Replacements in an antibody Fv against a BrnT family toxin

Target, a BrnT family toxin: MRLTFDPAKNARNIQERGLPFTMVENFDWQHALIMEDTRQDYGERRFRAFGRIEDRLFAMVFTTRDDALHIISFRKANKREEKRYGQSN

Starting Fv: VH: EVQLVQSGAEVKKPGESLKISCKGSGYTDTDYLIGWVRQMPGKGLEWMGIIFMLIGVTRYSPSFQGQVTISADKSITTAYLQWSSLKASDTAMYYCARTGSGPGSKGFELWGQGTLVTVSS VL: DIVMTQTPLSSPVTLGQPASISCRSSQSLVDTLGKNRLSWLQQRPGQPPRLLIYEASNRFSGVPDRFSGSGAGTDFTLKISRVEAEDVGVYYCMQDGLRIQTFGGGTKVEIK

The two are predicted to dock like this:
Amino acid sequence: MRLTFDPAKNARNIQERGLPFTMVENFDWQHALIMEDTRQDYGERRFRAFGRIEDRLFAMVFTTRDDALHIISFRKANKREEKRYGQSN
Amino acid sequence: EVQLVQSGAEVKKPGESLKISCKGSGYTDTDYLIGWVRQMPGKGLEWMGIIFMLIGVTRYSPSFQGQVTISADKSITTAYLQWSSLKASDTAMYYCARTGSGPGSKGFELWGQGTLVTVSS
Amino acid sequence: DIVMTQTPLSSPVTLGQPASISCRSSQSLVDTLGKNRLSWLQQRPGQPPRLLIYEASNRFSGVPDRFSGSGAGTDFTLKISRVEAEDVGVYYCMQDGLRIQTFGGGTKVEIK
Repeated sequence: MRLTFDPAKNARNIQERGLPFTMVENFDWQHALIMEDTRQDYGERRFRAFGRIEDRLFAMVFTTRDDALHIISFRKANKREEKRYGQSN
Repeated sequence: EVQLVQSGAEVKKPGESLKISCKGSGYTDTDYLIGWVRQMPGKGLEWMGIIFMLIGVTRYSPSFQGQVTISADKSITTAYLQWSSLKASDTAMYYCARTGSGPGSKGFELWGQGTLVTVSS
Repeated sequence: DIVMTQTPLSSPVTLGQPASISCRSSQSLVDTLGKNRLSWLQQRPGQPPRLLIYEASNRFSGVPDRFSGSGAGTDFTLKISRVEAEDVGVYYCMQDGLRIQTFGGGTKVEIK
């Protein structure tokens, strides 16, 4: 599956967090906690996911477009999200 | 009853295309992964790849990357395995298997009955 | 890739006697929650595989208690306390970690 994203958002994420969106290629979808984001009408289906890359938990917001995964945001999970993730099993 | 039902056995010639299916029944949610597994005659199990049904994300074993296509139609809880050009070495039993997604996944708890694919000239 | 090595390749066993199967991974299978991402599968002759053990030591629903799993990190063991005729088949370990899932080579259990 292809990854797509706004290049400016990716550049900012690299500068501010050191996290290129291409890291999502290694995301553990099998053990990810995924929720559809229905808080607003975004005009498209939007999802929030918490999942591992190697030994760390990350949070992302994404949508699916055609056969591509479009990354909206990507960051390390905070402690509250880590607790939620551990409790969801 | 929750089960995976695979399409029937196939007899094909080298160079032909093929698409086999794995249909879930007894459930409607798509928060699952479907994996495809090859077993060559008299051999062990080989992981081919997975698809996350909800979002269409795929992951392939390196040996199968570019050799097959895994896809899904989540509206009918069905995953597919497809070859554009079969080889005699593709002769095998093909299984699909389902695992729940999330941190509490118990691995691949549900298996299809298998689809025998025979490729010969 | 994670390599899964099973021993022995074949385990002929007298009915009612124990069997023990080893699986070794090339990398640790411990996840961020401390769980060992190792499964054991059984494939009886002519049948699809079925799940026996998940997370190294948890029996899946409907699996008899004569099956037990143990181990952590890179070294795992499946034990059958008393082999029955229905236990004949091939047993596989499988890692389902972050990357690509992989199987061990399999261990054939047969009655001698």

Numbering is sequential along each chain, and binder residues are marked VH or VL. All structures and outcomes were computed rather than measured, and may not reflect real binding.

The site centred on the target loop from W29 to A32. VH G102 formed backbone hydrogen bonds with target Q30 and A32, while VL D96 and Q101 also bonded to Q30. On one side, VH F52, I55 and V57 covered a hydrophobic patch made of target M1, W29, I34, F47 and F62. On the other, VH P103 and VL L33 met target Y85, in a helix.

Round 1 tested VL D31N+R37E+F60A. In CDR-L1, D31 had rested against target R52 and R37 against target H31; F60 had no steady contact. This variant was predicted to be a much weaker binder than the parent sequence, meaning the best design so far. No reliable pose emerged to show which replacement was responsible.

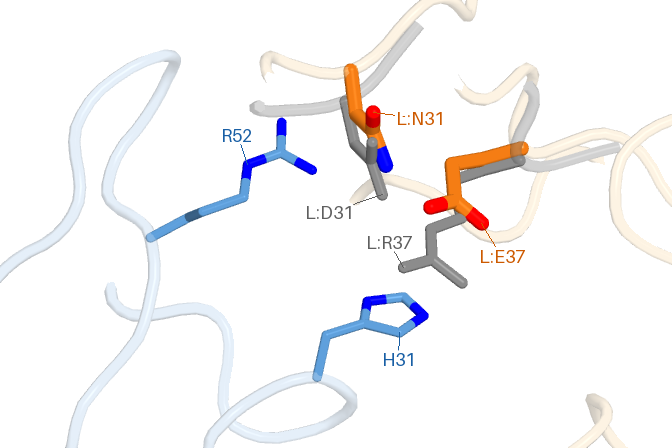
VL R37E and D31N are overlaid beside target H31 and R52, with old side chains gray, new ones orange and target residues blue. Only one of the repeated predictions is pictured each time, with dashes for its possible hydrogen bonds; the text goes by what most predictions agree on, which may be fewer bonds.

Round 2 tested VH F108L with VL R37S+L98A. VL R37 had met target H31, while VH F108 and VL L98 grazed target Q30 and R52, respectively. The modelled variant seemed to bind less strongly than the parent sequence. Of the new residues, only VL A98 brushed the target, at Q30, and VH I55 lost target F47. Smaller side chains may have loosened the fit.

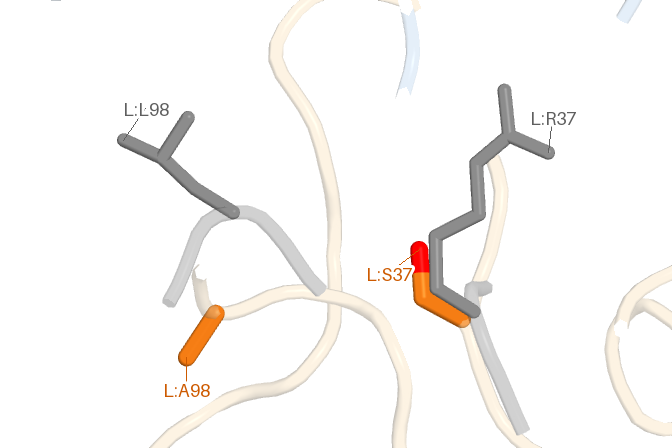
VL L98A and R37S are shown in overlay.

Round 3 tested VH R59E with VL D31W+T32E. VH R59 had bonded to the backbone of target E25 and F27, and both VL residues lay against target R52. The predicted complex was more loosely bound. Its pose was uncertain, leaving the cause unresolved.

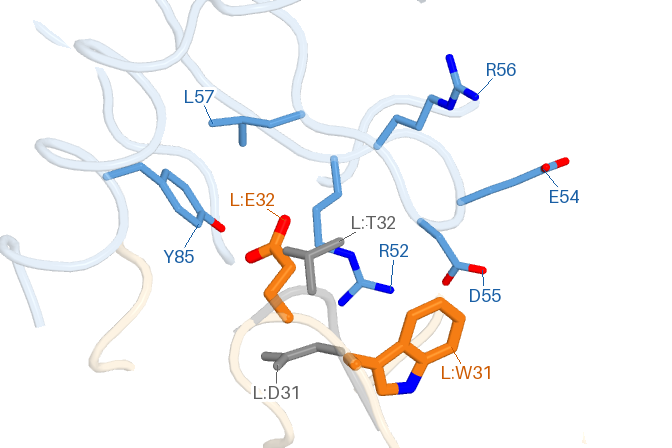
VL T32E and D31W are overlaid near target R52, D55 and R56.

Round 4 tested VL T32E+D96L+Q101N. T32 had touched target R52, D55 and R56, while D96 and Q101, in CDR-L3, bonded to target Q30. The set was predicted to be affinity-reducing. In a different pose, VL E32 formed salt bridges with target R48 and R84, which apparently did not make up for losing both bonds to Q30.

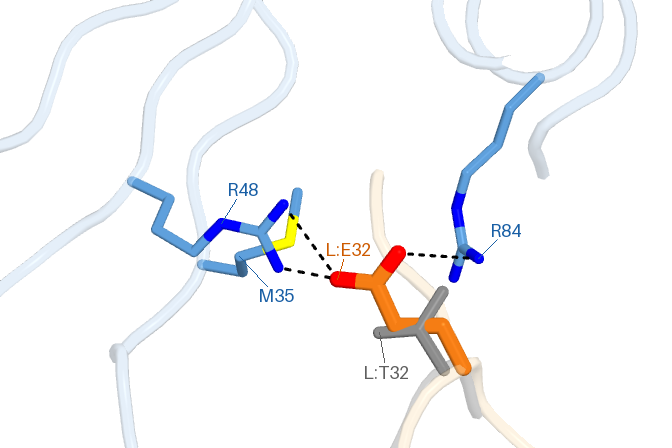
VL T32E is overlaid near target M35, R48 and R84.

Round 5 tested VH V57M with VL R37G+D96N. VH V57, in CDR-H2, had covered target M1 and W29; VL R37 touched target H31, and VL D96 bonded to Q30. Modelling suggested that the binder gained affinity, and this variant became the parent sequence. VH M57 kept both partners, VL N96 held target Q30 through two hydrogen bonds, and VL G37 made no steady contact. VH L54 also reached target I34 and M35. Flexible, nonpolar methionine may have suited the hydrophobic patch, though its effect was not isolated.

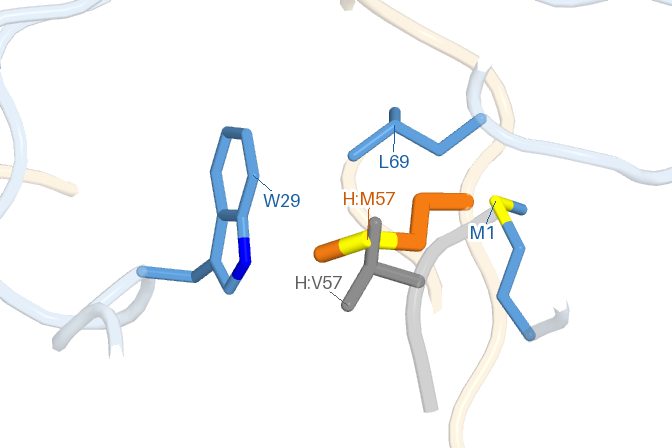
VH V57M is shown with target M1, W29 and L69.

Round 6 tested VH M57V+T58S with VL N96S. VH M57 had covered target M1 and W29, VH T58 had no steady partner, and VL N96 held target Q30. The target was predicted to be engaged worse than by the parent sequence. The pose shifted, VH V57 traded target W29 for T64, and VL S96 only grazed Q30. Both side chains may have been too short for the parent's pose.

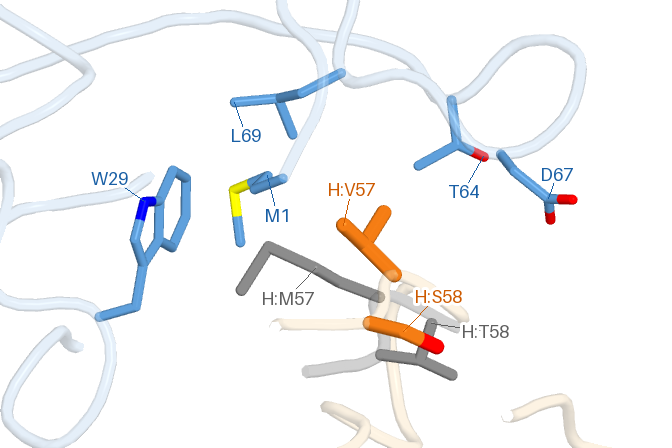
VH M57V and T58S are shown with target M1, W29 and T64.

Round 7 tested VH M57L+S101H+P103N. M57 had covered target M1 and W29; in CDR-H3, S101 brushed target Q30 and A32, and P103 sat against target L33, Y85 and S88. The variant was a far weaker predicted binder. It docked differently, with VH L57 on target W29 and Q30, VH H101 bonded to target E36, and VH N103 just reaching target I34. Polar asparagine was probably a poor substitute for proline's compact, nonpolar ring.

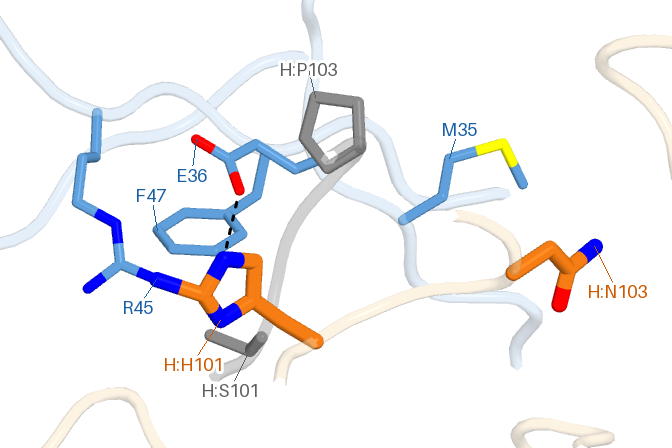
VH P103N and S101H are overlaid near target M35, E36, R45 and F47.

Round 8 tested VH I55T+G102D+P103Y. I55 had contacted target I34, F47 and F62, G102 paired with the target backbone, and P103 met target L33, Y85 and S88. Computed binding seemed much less strong than that of the parent sequence. No dependable pose was found. Threonine may have weakened the hydrophobic contact while the larger residues crowded CDR-H3.

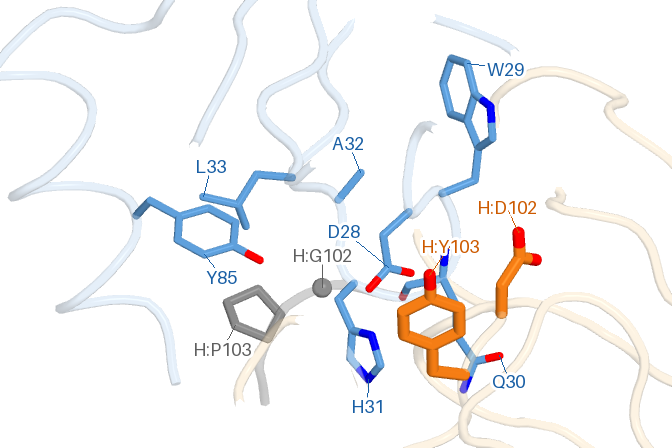
VH P103Y and G102D are overlaid near target Q30, A32, L33 and Y85.

Round 9 tested VH G56M+M57Y+R59I. G56 had no steady contact, M57 covered target M1 and W29, and R59 skimmed target F27 and W29. The modelled complex was far more loosely bound. The binder could not be placed with confidence; added bulk or the loss of glycine may have distorted CDR-H2.

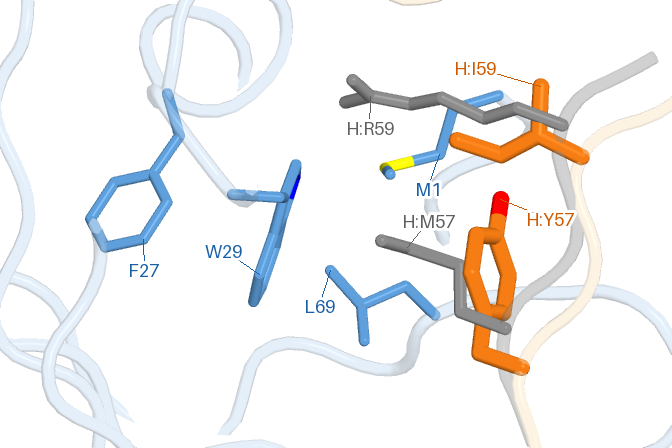
VH M57Y and R59I are shown with target M1, F27, W29 and L69.

Round 10 tested VH I55F+M57Y+P103H. I55 and M57 had shared the hydrophobic patch, and P103 lay against target L33, Y85 and S88. The prediction marked the set as strongly affinity-reducing. No clear pose emerged, but aromatic rings may have been too large for spaces that held aliphatic side chains.

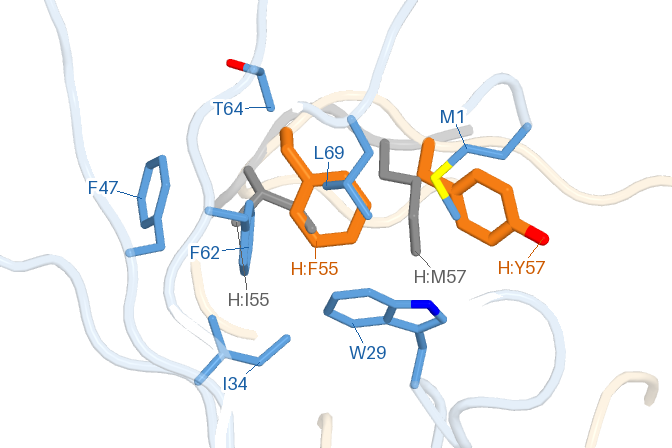
VH I55F and M57Y are shown with target W29, I34, F47 and F62.

Round 11 tested VH G104N with VL L33I+N96D. VH G104 had grazed target N89, VL L33 touched target H31, R52 and Y85, and VL N96 held Q30. Modelling suggested that the binder roughly retained its affinity, and the parent sequence was kept. VH N104 bonded to the backbone of target S88, but VL I33 kept only H31 and VL D96 scarcely reached Q30. Gains and losses may have cancelled.

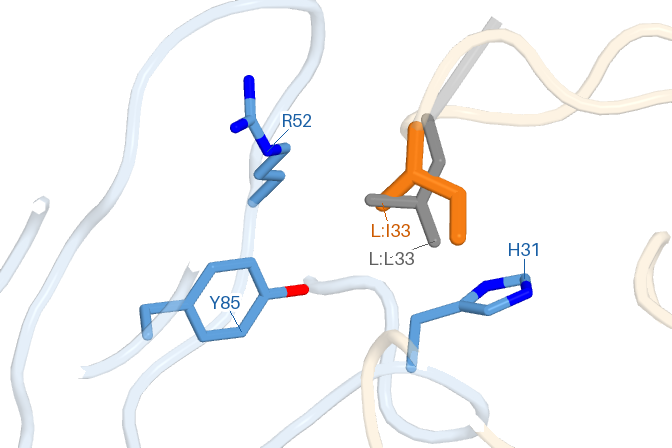
VL L33I is shown with target H31, R52 and Y85.

Round 12 tested VH M57V with VL T32S+N96D. VH M57 had covered target M1 and W29, while VL T32 and N96 bonded to target D28 and Q30, respectively. With these in place, predicted engagement was far worse. The pose shifted: VH V57 kept both partners, but VL S32 moved to target D55, VL D96 lost the Q30 bonds, and VH L54 left target I34 and M35. These losses probably added up.

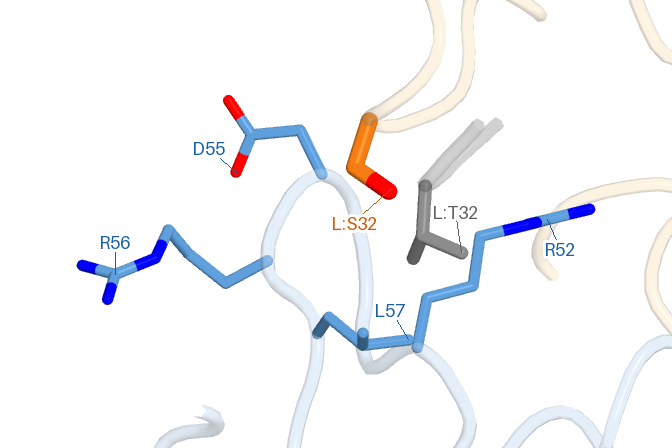
VL T32S is overlaid near target R52, D55 and R56.

Round 13 tested VH R59L+G102Q with VL Q101T. VH R59 had skimmed target F27 and W29, VH G102 paired with target Q30 and A32, and VL Q101 bonded to Q30. The variant was expected to be a much weaker binder. VH L59 settled on target W29 and VL T101 kept its bond, but VH Q102 lost both backbone bonds. A side chain there probably prevented the close approach that glycine allowed.

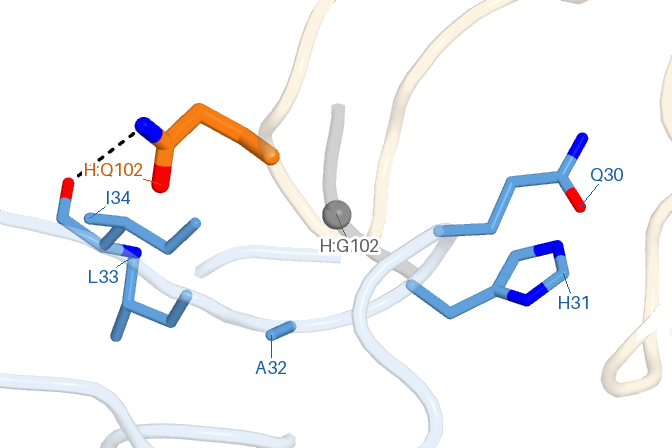
VH G102Q is shown with target Q30, H31, A32 and L33.

Round 14 tested VH T58M+R59Y with VL L98Y. Only VH R59 had touched the target, lightly, at F27 and W29. In the model, the variant seemed to bind far less strongly. VH Y59 leaned on target W29 and VH M58 brushed M1, but the pose shifted and VH G102 lost its bond to target A32. The new packing may have pulled the backbones out of alignment.

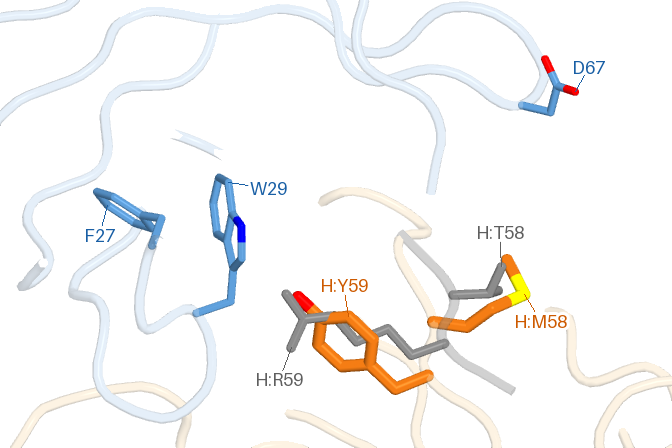
VH R59Y and T58M are shown with target F27, W29 and D67.

Round 15 tested VH M53P with VL N96D+I100T. VL N96 had held target Q30; the other two had no steady contact. The predicted complex was more tightly bound, and this variant became the parent sequence. In a shifted pose, VL D96 bonded to target Q30 and made a backbone hydrogen bond to H31, while VH F52 regained target I34 and VH I55 reached L69. VH P53 and VL T100 still lacked steady contacts. Since VL N96D had also appeared in neutral and much weaker variants, these two may have helped by shaping their loops.

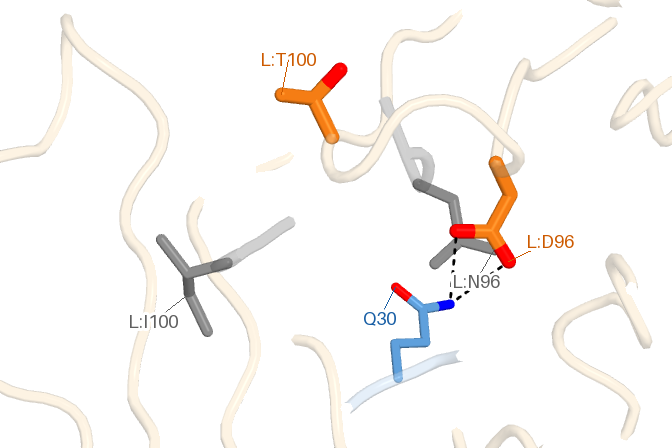
VL N96D and I100T are shown with target Q30.

Round 16 tested VH L54I+G104T with VL T32A. VH L54 had rested on target I34 and F47, VH G104 grazed target H31, and VL T32 bonded to target R52. The target was predicted to be engaged much worse than by the parent sequence. No trustworthy pose resulted. Losing the threonine hydroxyl, or adding beta-branched residues to the VH loops, could have contributed.

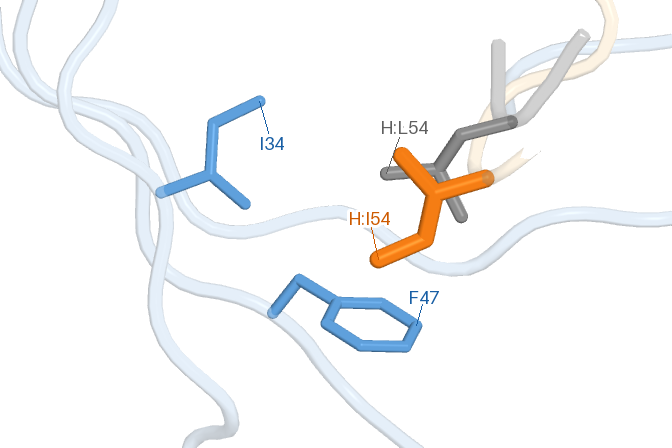
VH L54I is shown with target I34 and F47.

Round 17 tested VH T30V+I50L+G102L. T30 had brushed target R45, I50 brushed target Q30, and G102 paired with target Q30 and A32. The variant was computed to be a far weaker binder. The pose shifted, with VH V30 on target D67, VH L50 out of contact and VH L102 only grazing target E36. Loss of the backbone pairing was again a likely cause.

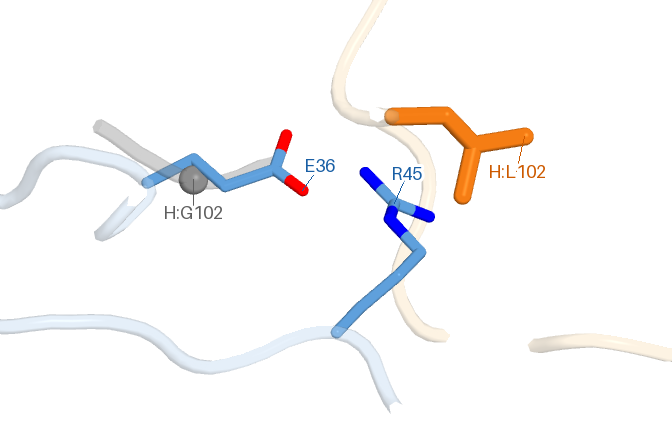
VH G102L is overlaid near target E36 and R45.

Round 18 tested VH L54I+S101T+P103Y. L54 had rested on target I34 and F47, S101 skimmed the central target loop, and P103 met target L33, Y85 and S88. Predicted binding seemed much less strong than that of the parent sequence. No reliable pose explained this, although it matched the other variants that gave up VH P103.

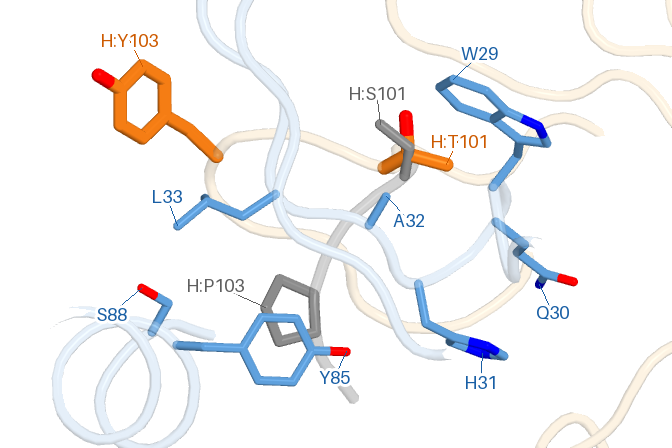
VH P103Y and S101T are overlaid near target Q30, L33, Y85 and S88.

The best design came from round 15 and carried VH M53P+V57M and VL R37G+I100T, with VL position 96 back at aspartate. It was predicted to bind far better than the start, with moderate confidence in the interface.

Final Fv: VH: EVQLVQSGAEVKKPGESLKISCKGSGYTDTDYLIGWVRQMPGKGLEWMGIIFPLIGMTRYSPSFQGQVTISADKSITTAYLQWSSLKASDTAMYYCARTGSGPGSKGFELWGQGTLVTVSS VL: DIVMTQTPLSSPVTLGQPASISCRSSQSLVDTLGKNGLSWLQQRPGQPPRLLIYEASNRFSGVPDRFSGSGAGTDFTLKISRVEAEDVGVYYCMQDGLRTQTFGGGTKVEIK

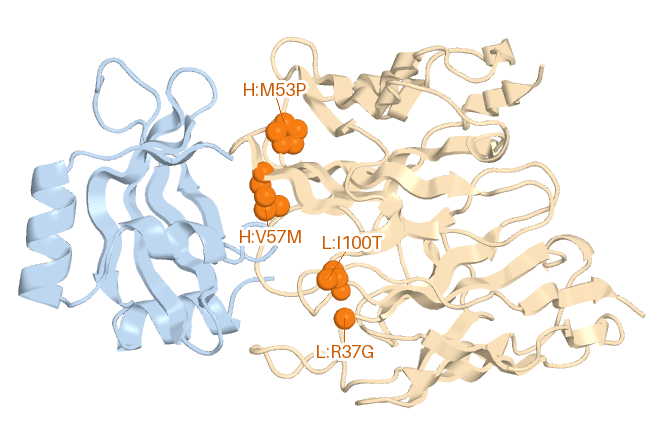
The final complex is shown with the target pale blue, the binder pale orange and side chains that differ from the start as orange spheres.

The predictions favored a binder that gripped the loop around target Q30 with hydrogen bonds and packed nonpolar side chains on either side. That meant glycine at VH 102 for backbone pairing, and polar partners for Q30 at VL 96 (aspartate or asparagine) and VL 101. VH F52 and the aliphatic VH L54, I55 and M57 suited the patch around target W29, I34 and F47. Compact VH P103 and VL L33 suited target Y85, and VL T32 offered a hydrogen bond to target R52.

The predictions disfavored variants with a side chain at VH 102, a replacement of VH P103, aromatic rings at VH 55 or 57, or a loss of both CDR-L3 partners of target Q30. Because replacements were always made in groups, each single-position preference remained an inference.